Residue replacements in a nanobody against a glycosyltransferase 2-like domain

The target is a glycosyltransferase 2-like domain-containing protein from Candidatus Parcubacteria bacterium; the sequence used may be one domain of it. The binder is a nanobody of 121 residues. Every structure described here, and every verdict on binding, is computed rather than measured. Residues are numbered sequentially along each chain as shown.

Target sequence: MSKNNHPKVSVIIPTYNRANLLPRTIKSVLNQTFRDFELIIVDDGSTDNTKQVIERFQTDLRVKYIYQENSGGPAKINAFIDFI

Starting nanobody sequence: QVQLVESGGGLVQPGGSLRLSCAASGITFNYNIMGWYRQAPGKQRELVARSSSSGSLDYADSVKGRFTISRDNDKSTVYLQMNSLKPEDTAVYYCNIFMFIRELGLAIISWGQGTQVTVSS

Modelled complex:
């Protein structure tokens, strides 16, 4: 059902071991007056409580979480463009 | 907020030409990649061509030598010149932008509404 209503805007936050900083950034994005977007947090292999922090925001259905092995940040994000 | 408006699609005979335009608004002064993707009925969306603000170019093999992407950074506009069109090029063509915002540590990807290109005799 939700797959046939793809938003035209994706906001991507790459993160690594920044659980303490993420909530402020996530709240700032979700509180924008423009609302028709998905928010994709790309976890580049965190070992802190990043996943748990993000799970609290996933009650907002725009929030998606992707975990991947730490592999050099920016190069991974560029490759991600082709799959979304 | 970023907005993209495509134009230039239409119906053309095989061997013909079309020029697509995509005007972007809401772009900040940042590294960005603007490009064209296409989707035919029942198929997945595929890359056609893309151009970065630093001058990098990327083309699908199926369009090399026939299509040319160009940018006008002063107008925040990207163009796709499509020559020697084939029925296989029939699709909805979408403009997109990838934009990295260094100050915020995030990226934004935005898509246009699409413009139909139909190549039929």
């Amino acid at each position: 059902m939700s797959k046939n209503n793809h938003p035209k805007v994706s906001v991507i936050i790459p993160t690594y071991n920044r659980a303490n900083l993420l909530p402020r950034t996530i709240k700032s994005v979700l509180n924008q007056t423009f609302r028709d977007f998905e928010l994709i947090i790309v976890d580049d292999g965190s070992t802190d409580n990043t996943k748990q922090v993000i799970e609290r925001f996933q009650t907002d259905l725009r929030v998606k979480y992707i975990y991947q092995e730490n592999s050099g940040g920016p190069a991974k994000i560029n490759a991600f463009i082709d799959f979304i | 907020q970023v907005q993209l408006v495509e134009s230039g699609g239409g119906l053309v005979q095989p061997g013909g030409s079309l020029r697509l335009s995509c005007a972007a608004s809401g772009i900040t002064f940042n590294y960005n990649i603007m490009g064209w993707y296409r989707q035919a009925p029942g198929k997945q969306r595929e890359l056609v061509a893309r151009s970065s603000s630093s001058g990098s170019l990327d083309y699908a093999d199926s369009v090399k030598g026939r299509f040319t992407i160009s940018r006008d950074n002063d107008k925040s506009t990207v163009y796709l010149q499509m020559n020697s069109l084939k029925p296989e090029d029939t699709a909805v063509y979408y403009c997109n932008i990838f934009m990295f915002i260094r100050e915020l540590g995030l990226a934004i990807i935005s898509w246009g509404q699409g413009t139909q290109v139909t190549v039929s005799s």

The starting design lays its CDR3 along a target strand running from V9 to P14. The backbones of binder residues A107, I109 and W111 hydrogen-bond to the backbones of target residues I12, S10 and K8. Around this pairing, binder F98 packs against target I77 and I81, L106 against V11, and I109 against I12, I81 and I84. At the edge of the site, the side chain of R50 in CDR2 forms a salt bridge with target D82, and the framework residue R45 hydrogen-bonds through its side chain to the backbone of I84. Framework residues Q1 and Q113 rest on F34 and K8. Each variant below is built on the current lead, which at the outset is this design.

1. The F98G+G105A+I108P variant is predicted to bind the target much worse than the current lead, which stays unchanged. All three positions lie in CDR3. Before the change, F98 packs on target I77 and I81, while G105 and I108 only graze P14 and the V9–S10 stretch. The variant has no reliable modelled placement, so its new contacts cannot be read. Proline lacks a backbone N–H and stiffens the chain, which may disturb the strand pairing on either side of position 108, but the three replacements are not separated.

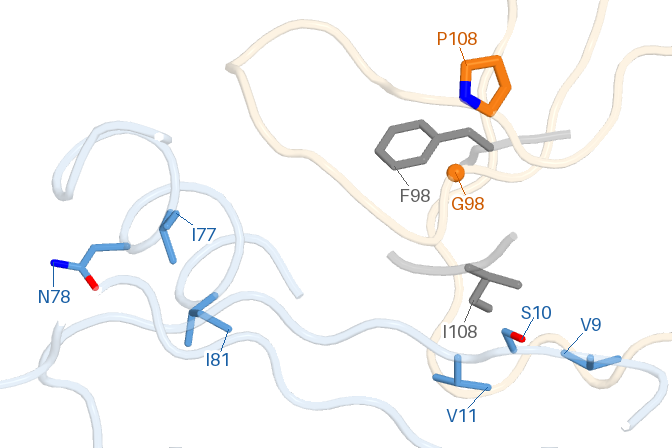
Close-up of F98G and I108P, with the old side chains in gray, the new ones in orange and target residues V9, S10, V11, I77, N78 and I81 in blue. Each close-up shows one of several predicted models, with close polar atoms joined by dashes; a bond that most other predictions lack is treated as absent in the text.

2. Versus the current lead, the G105W+A107L+I108L variant is probably the weaker binder, and it is not carried forward. L107 keeps the backbone hydrogen bond to target I12 and adds side-chain packing on it, and L108 now packs on V9. W105, despite its size, makes only slight contact with I13 and P14. Elsewhere, R45 loses its hydrogen bond to the backbone of I84. That lost polar link may outweigh the added apolar contact, though the model does not show which replacement is responsible.

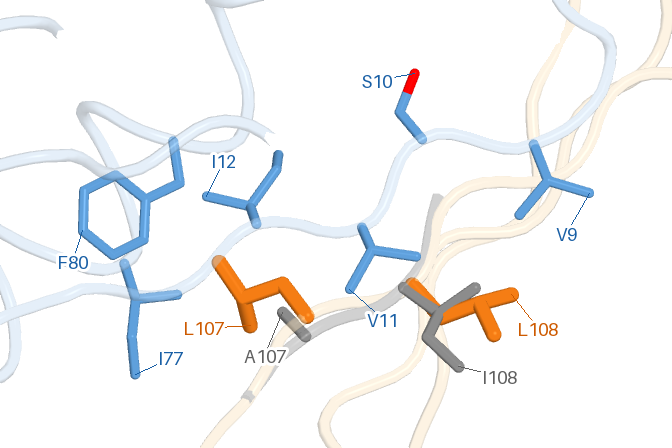
Close-up of A107L and I108L beside target residues V9, S10, V11, I12, I77 and F80.

3. One would expect the F98M+L106R+I109F+S110A variant, compared with the current lead, to bind the target far more weakly; the lead stands. The original F98, L106 and I109 supply much of the apolar packing, on target I77 and I81, on V11, and on I12, I81 and I84 respectively. S110 touches K8 and V9 only lightly. The model gives the new side chains no dependable position. A likely contributor is R106, which brings a positive charge to a place where leucine had met the apolar V11.

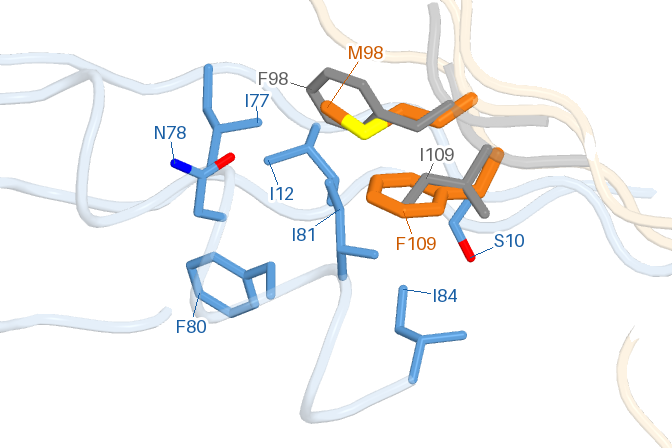
Close-up of I109F and F98M beside target residues S10, I12, I77, N78, F80, I81 and I84.

4. Regarding the target, the G105R+A107H+I108D variant is modelled as a much worse binder than the current lead, which is kept. In the lead, A107 holds target I12 through its backbone, and its neighbors G105 and I108 lie lightly against P14 and against V9 and S10. The variant's own placement is too uncertain to show what replaces these contacts. The new charges at 105 and 108 would sit close to a largely apolar strand, a plausible cost that cannot be assigned to either one.

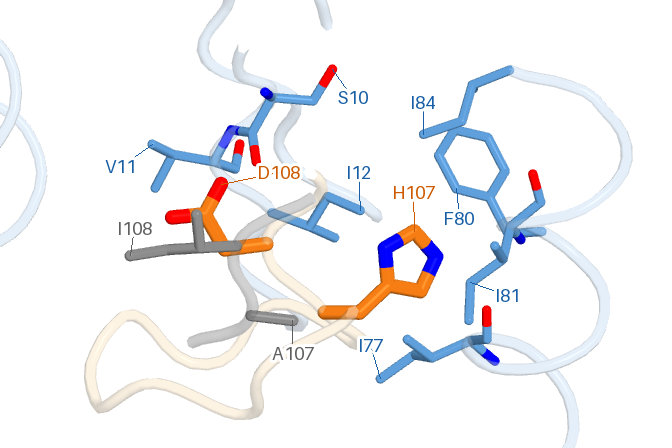
Close-up of A107H and I108D, with the variant laid onto the earlier design's pose, beside target residues S10, V11, I12, I77, F80, I81 and I84.

5. The predicted interface of the F98Y+L106I+I108F+S110F variant is likely about equal to that of the current lead, and the replacements are not adopted. Y98 still packs on target I77 and I81. I106 only brushes V11, I12 and I13, where L106 had packed firmly on V11. In exchange, F108 packs on V11 and F110 on V9, I109 gains packing on S10, and R45 adds a hydrogen bond to H6 and packs on it. The gains and the weaker hold at 106 may roughly cancel.

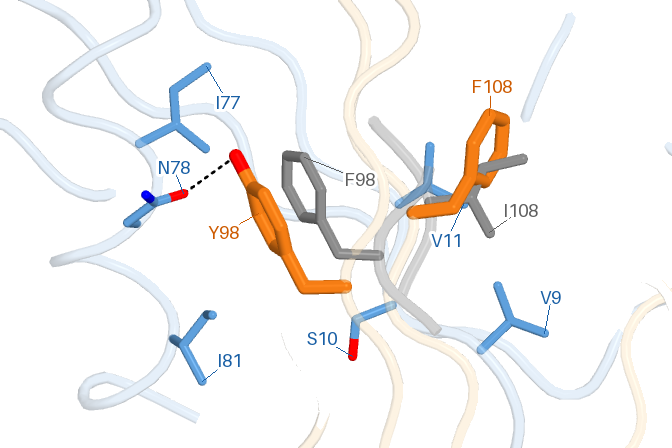
Close-up of F98Y and I108F beside target residues V9, S10, V11, I77, N78 and I81.

6. In silico, R50F+A107G+I109L+S110A should lower affinity for the target, so the current lead remains. The binding pose shifts. F50 packs on target N78 in place of R50's salt bridge with D82. G107 and L109 keep their backbone hydrogen bonds to I12 and S10, but L109 no longer packs on I12, although it still reaches I81 and I84. A110 touches K8 and V9 as lightly as serine did. R45 also loses its bond to the backbone of I84. Losing polar links from both arginines at once is a plausible cost.

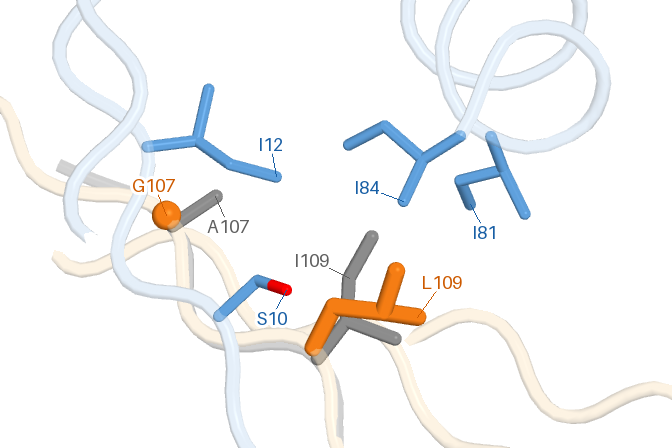
Close-up of I109L and A107G beside target residues S10, I12, I81 and I84.

7. The A107V+I108L+S110K variant is predicted to bind the target much worse than the current lead, and none of its replacements is retained. A107 starts with its backbone bonded to target I12, I108 lies lightly against V9 and S10, and S110 lies lightly against K8 and V9. No trustworthy arrangement emerges for the new residues, so the contacts themselves explain little. One possible factor is K110, which would bring a second positive charge near the target's own K8.

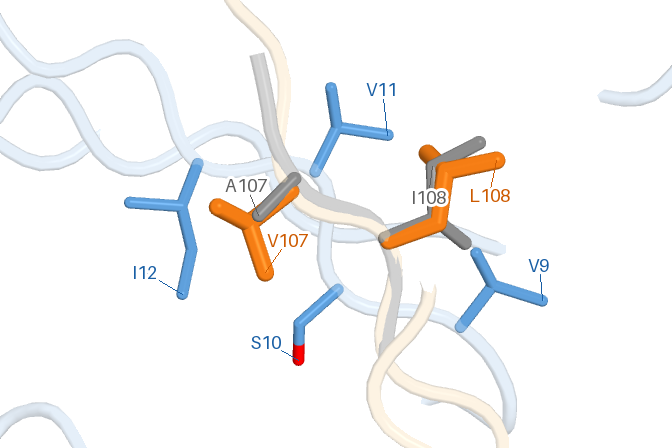
Close-up of A107V and I108L beside target residues V9, S10, V11 and I12.

8. Versus the current lead, the F98I+L106V+A107Y+I108D variant is probably the weaker binder, and the lead is unchanged. Y107 keeps the backbone hydrogen bond to target I12 and adds packing on P14 and I77. V106 packs on V11 and I13. I98 retains I81 but gives up I77, while I109 gains S10 and loses I84. D108 lies loosely against V9, S10 and V11. A carboxylate beside these valines, with no polar partner seen, may offset the gains, but the other replacements could also contribute.

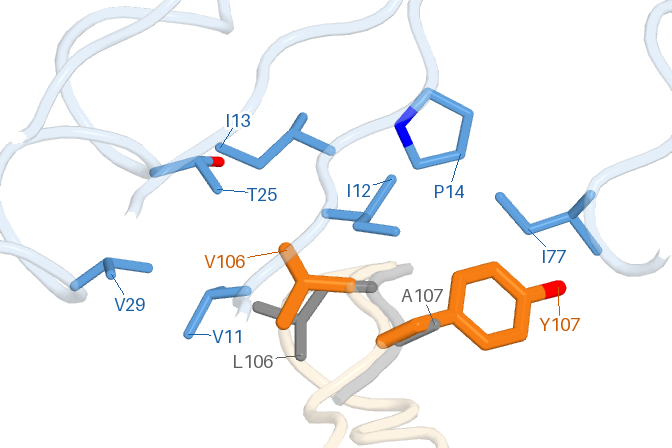
Close-up of A107Y and L106V beside target residues V11, I12, I13, P14, T25, V29 and I77.

9. One would expect the F98N+A107L+I108G variant, compared with the current lead, to bind the target far more weakly; it is set aside. F98 had packed on target I77 and I81, A107 had bonded to I12 through its backbone, and I108 had lightly touched V9 and S10. None of the replacements can be placed with confidence. N98 is smaller and polar, a poor substitute for an aromatic ring against two isoleucines, and this may be part of the loss.

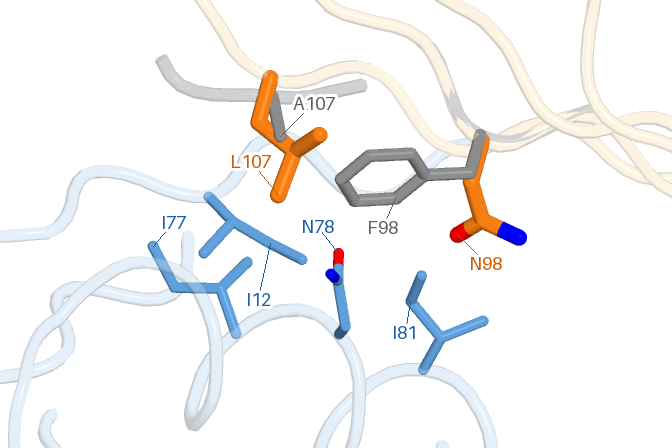
Close-up of A107L and F98N, with the variant laid onto the earlier design's pose, beside target residues I12, I77, N78 and I81.

10. Regarding the target, the R50Y+A107M+S110Y variant is modelled as about as good a binder as the current lead, which is nevertheless kept. The pose shifts. Y50 packs on target I81 but gives up the salt bridge with D82. M107 keeps the backbone bond to I12 and packs on I12, P14 and F80, while Y110 packs on V9. R45 and Y94 gain contact with H6, R45 through a hydrogen bond as well. Against this, L106 loses V11 and I109 loses I81. The new contacts may compensate for the lost salt bridge and packing.

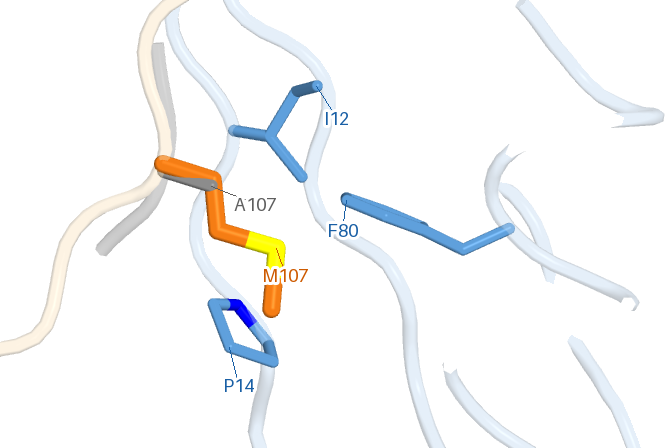
Close-up of A107M beside target residues I12, P14 and F80.

11. The predicted interface of the F98Y+G105A+I109L+S110Y variant is likely worse than that of the current lead, which stays in place. Y98 packs on target I81 but no longer on I77. L109 keeps the backbone bond to S10 and the packing on I84, yet loses I12 and I81. A105 adds only faint contact with I13 and P14, and Y110 gains V9. The reduced apolar packing at 98 and 109 is a reasonable explanation, with the share of each unknown.

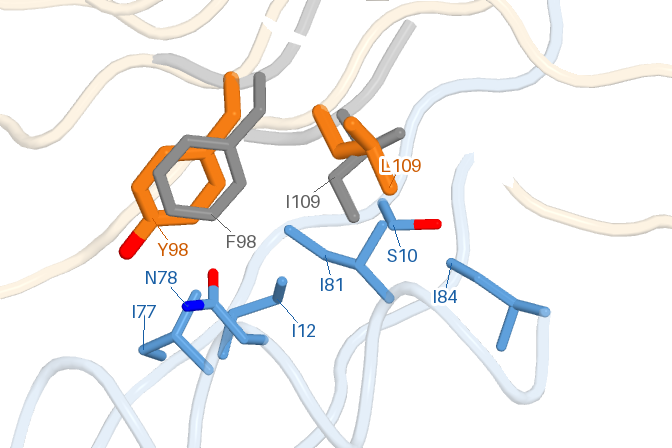
Close-up of I109L and F98Y beside target residues S10, I12, I77, N78, I81 and I84.

12. In silico, F98I+A107Y+I108V should raise affinity for the target, and all three replacements are carried forward in a new current lead. I98 packs on target I81 but not I77. Y107 keeps the backbone bond to I12, and its side chain now covers P14 and I77, where alanine had no such packing. V108 touches V9 and S10 as lightly as isoleucine did. L106 gains I13, and I109 trades I84 for S10. The broad aromatic side chain at 107 may explain the gain, though it is not tested alone. The eighth variant shares I98 and Y107 but carries V106 and D108, so its poorer prediction points to one or both of those.

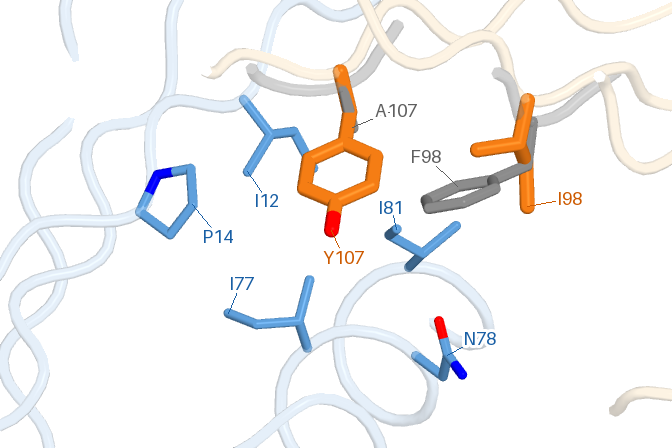
Close-up of A107Y and F98I beside target residues I12, P14, I77, N78 and I81.

13. The T28D+N30R+S54D+D58N variant is predicted to bind the target better than the current lead, and it becomes the new lead with all four replacements. These residues lie in CDR1 (28 and 30) and CDR2 (54 and 58), and none has a steady target contact before or after. The changes appear elsewhere: Q39 hydrogen-bonds to target H6, L47 packs on D82, and Y107 adds packing on I12. The direct contacts do not explain why these replacements should help, and no single one can be credited.

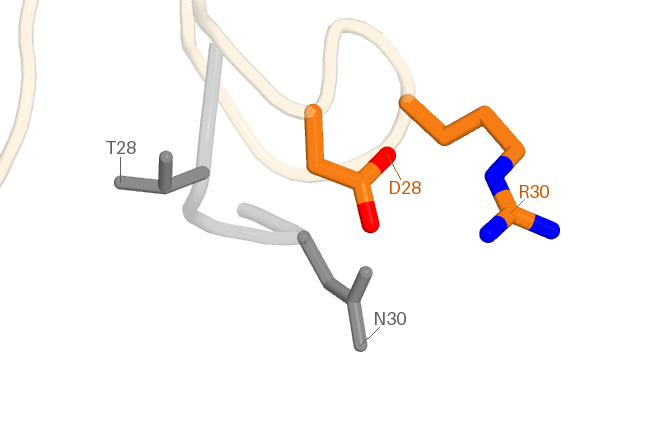
Close-up of T28D and N30R, with the old binder laid onto the new pose and no target residue close enough to be drawn.

14. Versus the current lead, the D54E+Y107A+V108L+I109V variant is probably a much weaker binder, and the lead is retained. The pose shifts. A107 keeps the backbone bond to target I12 and some packing on I12 and F80, but loses P14 and I77. V109 keeps its backbone bond to S10 but exchanges I81 for I84. L108 gains V11, R50 gains I81 and I98 gains I84. Meanwhile Y37 and L47 lose D82, and L106 loses I13. E54, like D54, has no steady contact. Smaller side chains at 107 and 109 may leave the site less well filled.

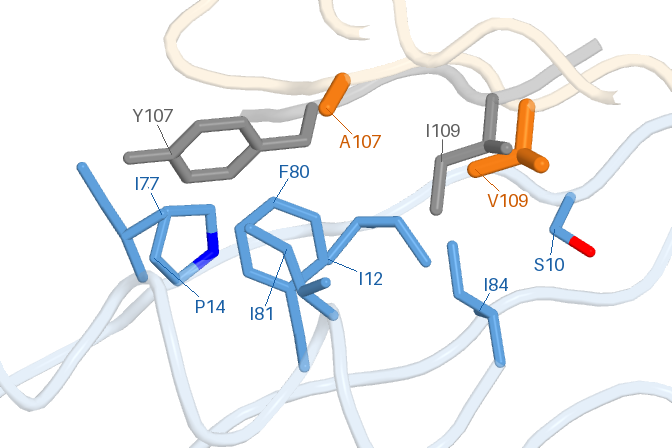
Close-up of I109V and Y107A beside target residues S10, I12, P14, I77, F80, I81 and I84.

15. One would expect the L104Y+G105Y+L106E+I109F variant, compared with the current lead, to bind the target far more weakly; the lead is unchanged. Y104 still only skims target T25, whereas Y105 now packs on P14. F109 keeps the backbone bond to S10 and adds I12 and I84 to its packing. E106, however, lies loosely among V11, I12, I13, T25 and V29, where leucine had packed on V11 and I13. Hydrogen bonds from Q39 to H6 and from R45 to the backbone of I84 also disappear. The negative charge at 106 in apolar surroundings is a likely contributor.

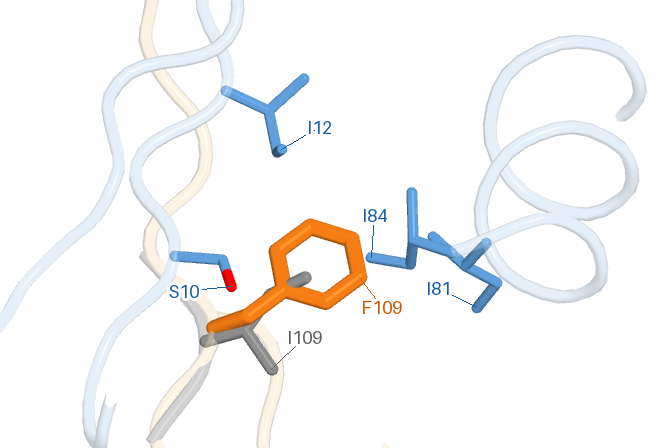
Close-up of I109F beside target residues S10, I12, I81 and I84.

16. Regarding the target, the G105D+L106Y+I109A variant is modelled as a worse binder than the current lead, which is kept. Y106 holds target V11 and I13 and adds V29, and D105 stays loosely near P14. A109 preserves the backbone bond to S10 but loses all side-chain packing, including that on I81. Y37 moves its packing from D82 to I84, R50 gains I81, W111 gains H6, and Q39 loses its bond to H6. Alanine is probably too small to fill the space isoleucine occupied at 109, though the other replacements may matter too.

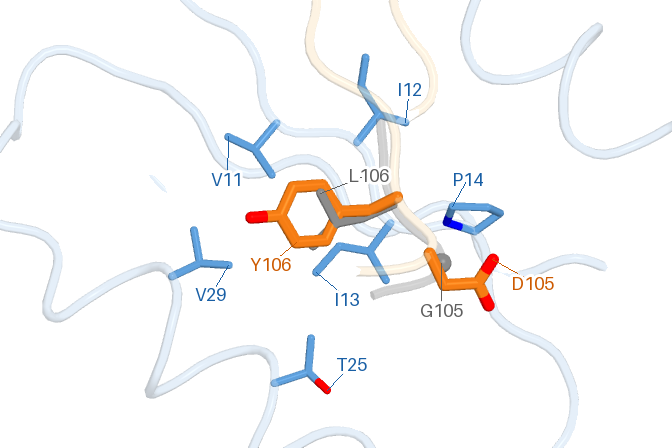
Close-up of L106Y and G105D beside target residues V11, I12, I13, P14, T25 and V29.

17. The predicted interface of the S52T+Y107A+I109V variant is likely much worse than that of the current lead, which stands. Position 52 has no steady contact with either residue. A107 keeps only the backbone bond to target I12, losing the side-chain packing on I12, P14 and I77. V109 keeps its bond to S10 but packs on I84 instead of I81. R50 gains I81, while Y37 and L47 lose D82 and Q39 loses H6. Y107A and I109V also occur together in the fourteenth variant, so the pair is the likely source of the loss, probably through reduced packing; their separate effects remain unknown.

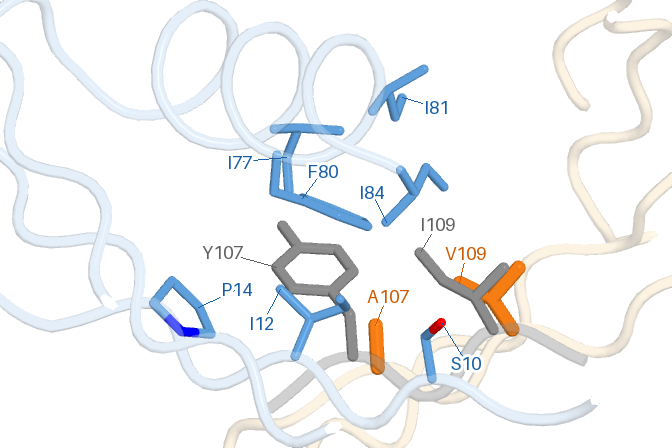
Close-up of I109V and Y107A beside target residues S10, I12, P14, I77, F80, I81 and I84.

The best design overall is the thirteenth variant, which combines F98I, A107Y and I108V with T28D, N30R, S54D and D58N. It is predicted to bind better than the starting design, with moderate confidence in its modelled interface.

Final nanobody sequence: QVQLVESGGGLVQPGGSLRLSCAASGIDFRYNIMGWYRQAPGKQRELVARSSSDGSLNYADSVKGRFTISRDNDKSTVYLQMNSLKPEDTAVYYCNIIMFIRELGLYVISWGQGTQVTVSS

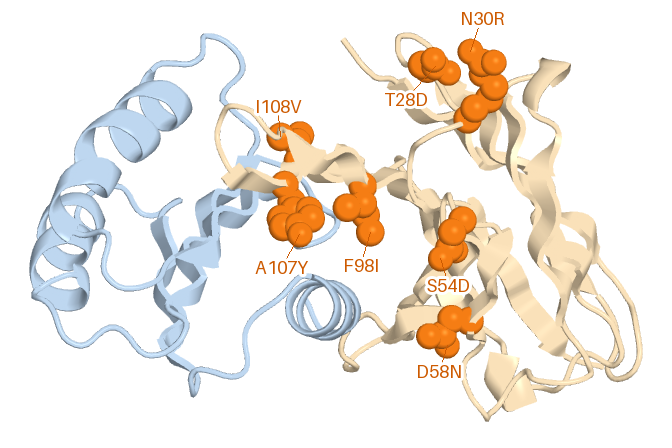
The whole final complex, with the target in pale blue, the binder in pale orange and the side chains that differ from the start as orange spheres.

What this target wants from a binder, as far as the predictions show, is a CDR3 strand laid along its own V9–P14 strand. Backbone bonds from 107, 109 and 111 to target I12, S10 and K8 form the core, but several weaker variants keep them, so side chains must add to the pairing. At 107, the predictions favor tyrosine, which covers P14 and I77; methionine appears in a variant that merely matches its lead. At 109, isoleucine is favored: leucine, phenylalanine, valine and alanine appear only in weaker variants, always with other changes.

Position 98 needs an apolar or aromatic side chain facing I81. Isoleucine serves in the final design, and tyrosine appears in one variant that holds level, while glycine and asparagine appear only in much weaker ones. Position 106 favors leucine against V11 and I13; arginine and glutamate both accompany large predicted losses. At 108, a modest apolar residue such as valine or isoleucine is the safer choice than aspartate, proline or glycine. Every replacement of G105 falls in a weaker variant, so glycine is best left there, although its own effect is never isolated.

Polar and charged groups belong at the rim, where R50 can pair with D82, R45 can reach H6 and the backbone of I84, and Q39 can reach H6. The R50 salt bridge is useful but perhaps replaceable, since the variant with tyrosine there holds level. The CDR1 and CDR2 replacements are favored as a group, for reasons the contacts leave open. The main things to avoid are charge facing the apolar strand and small side chains at 107 and 109 together.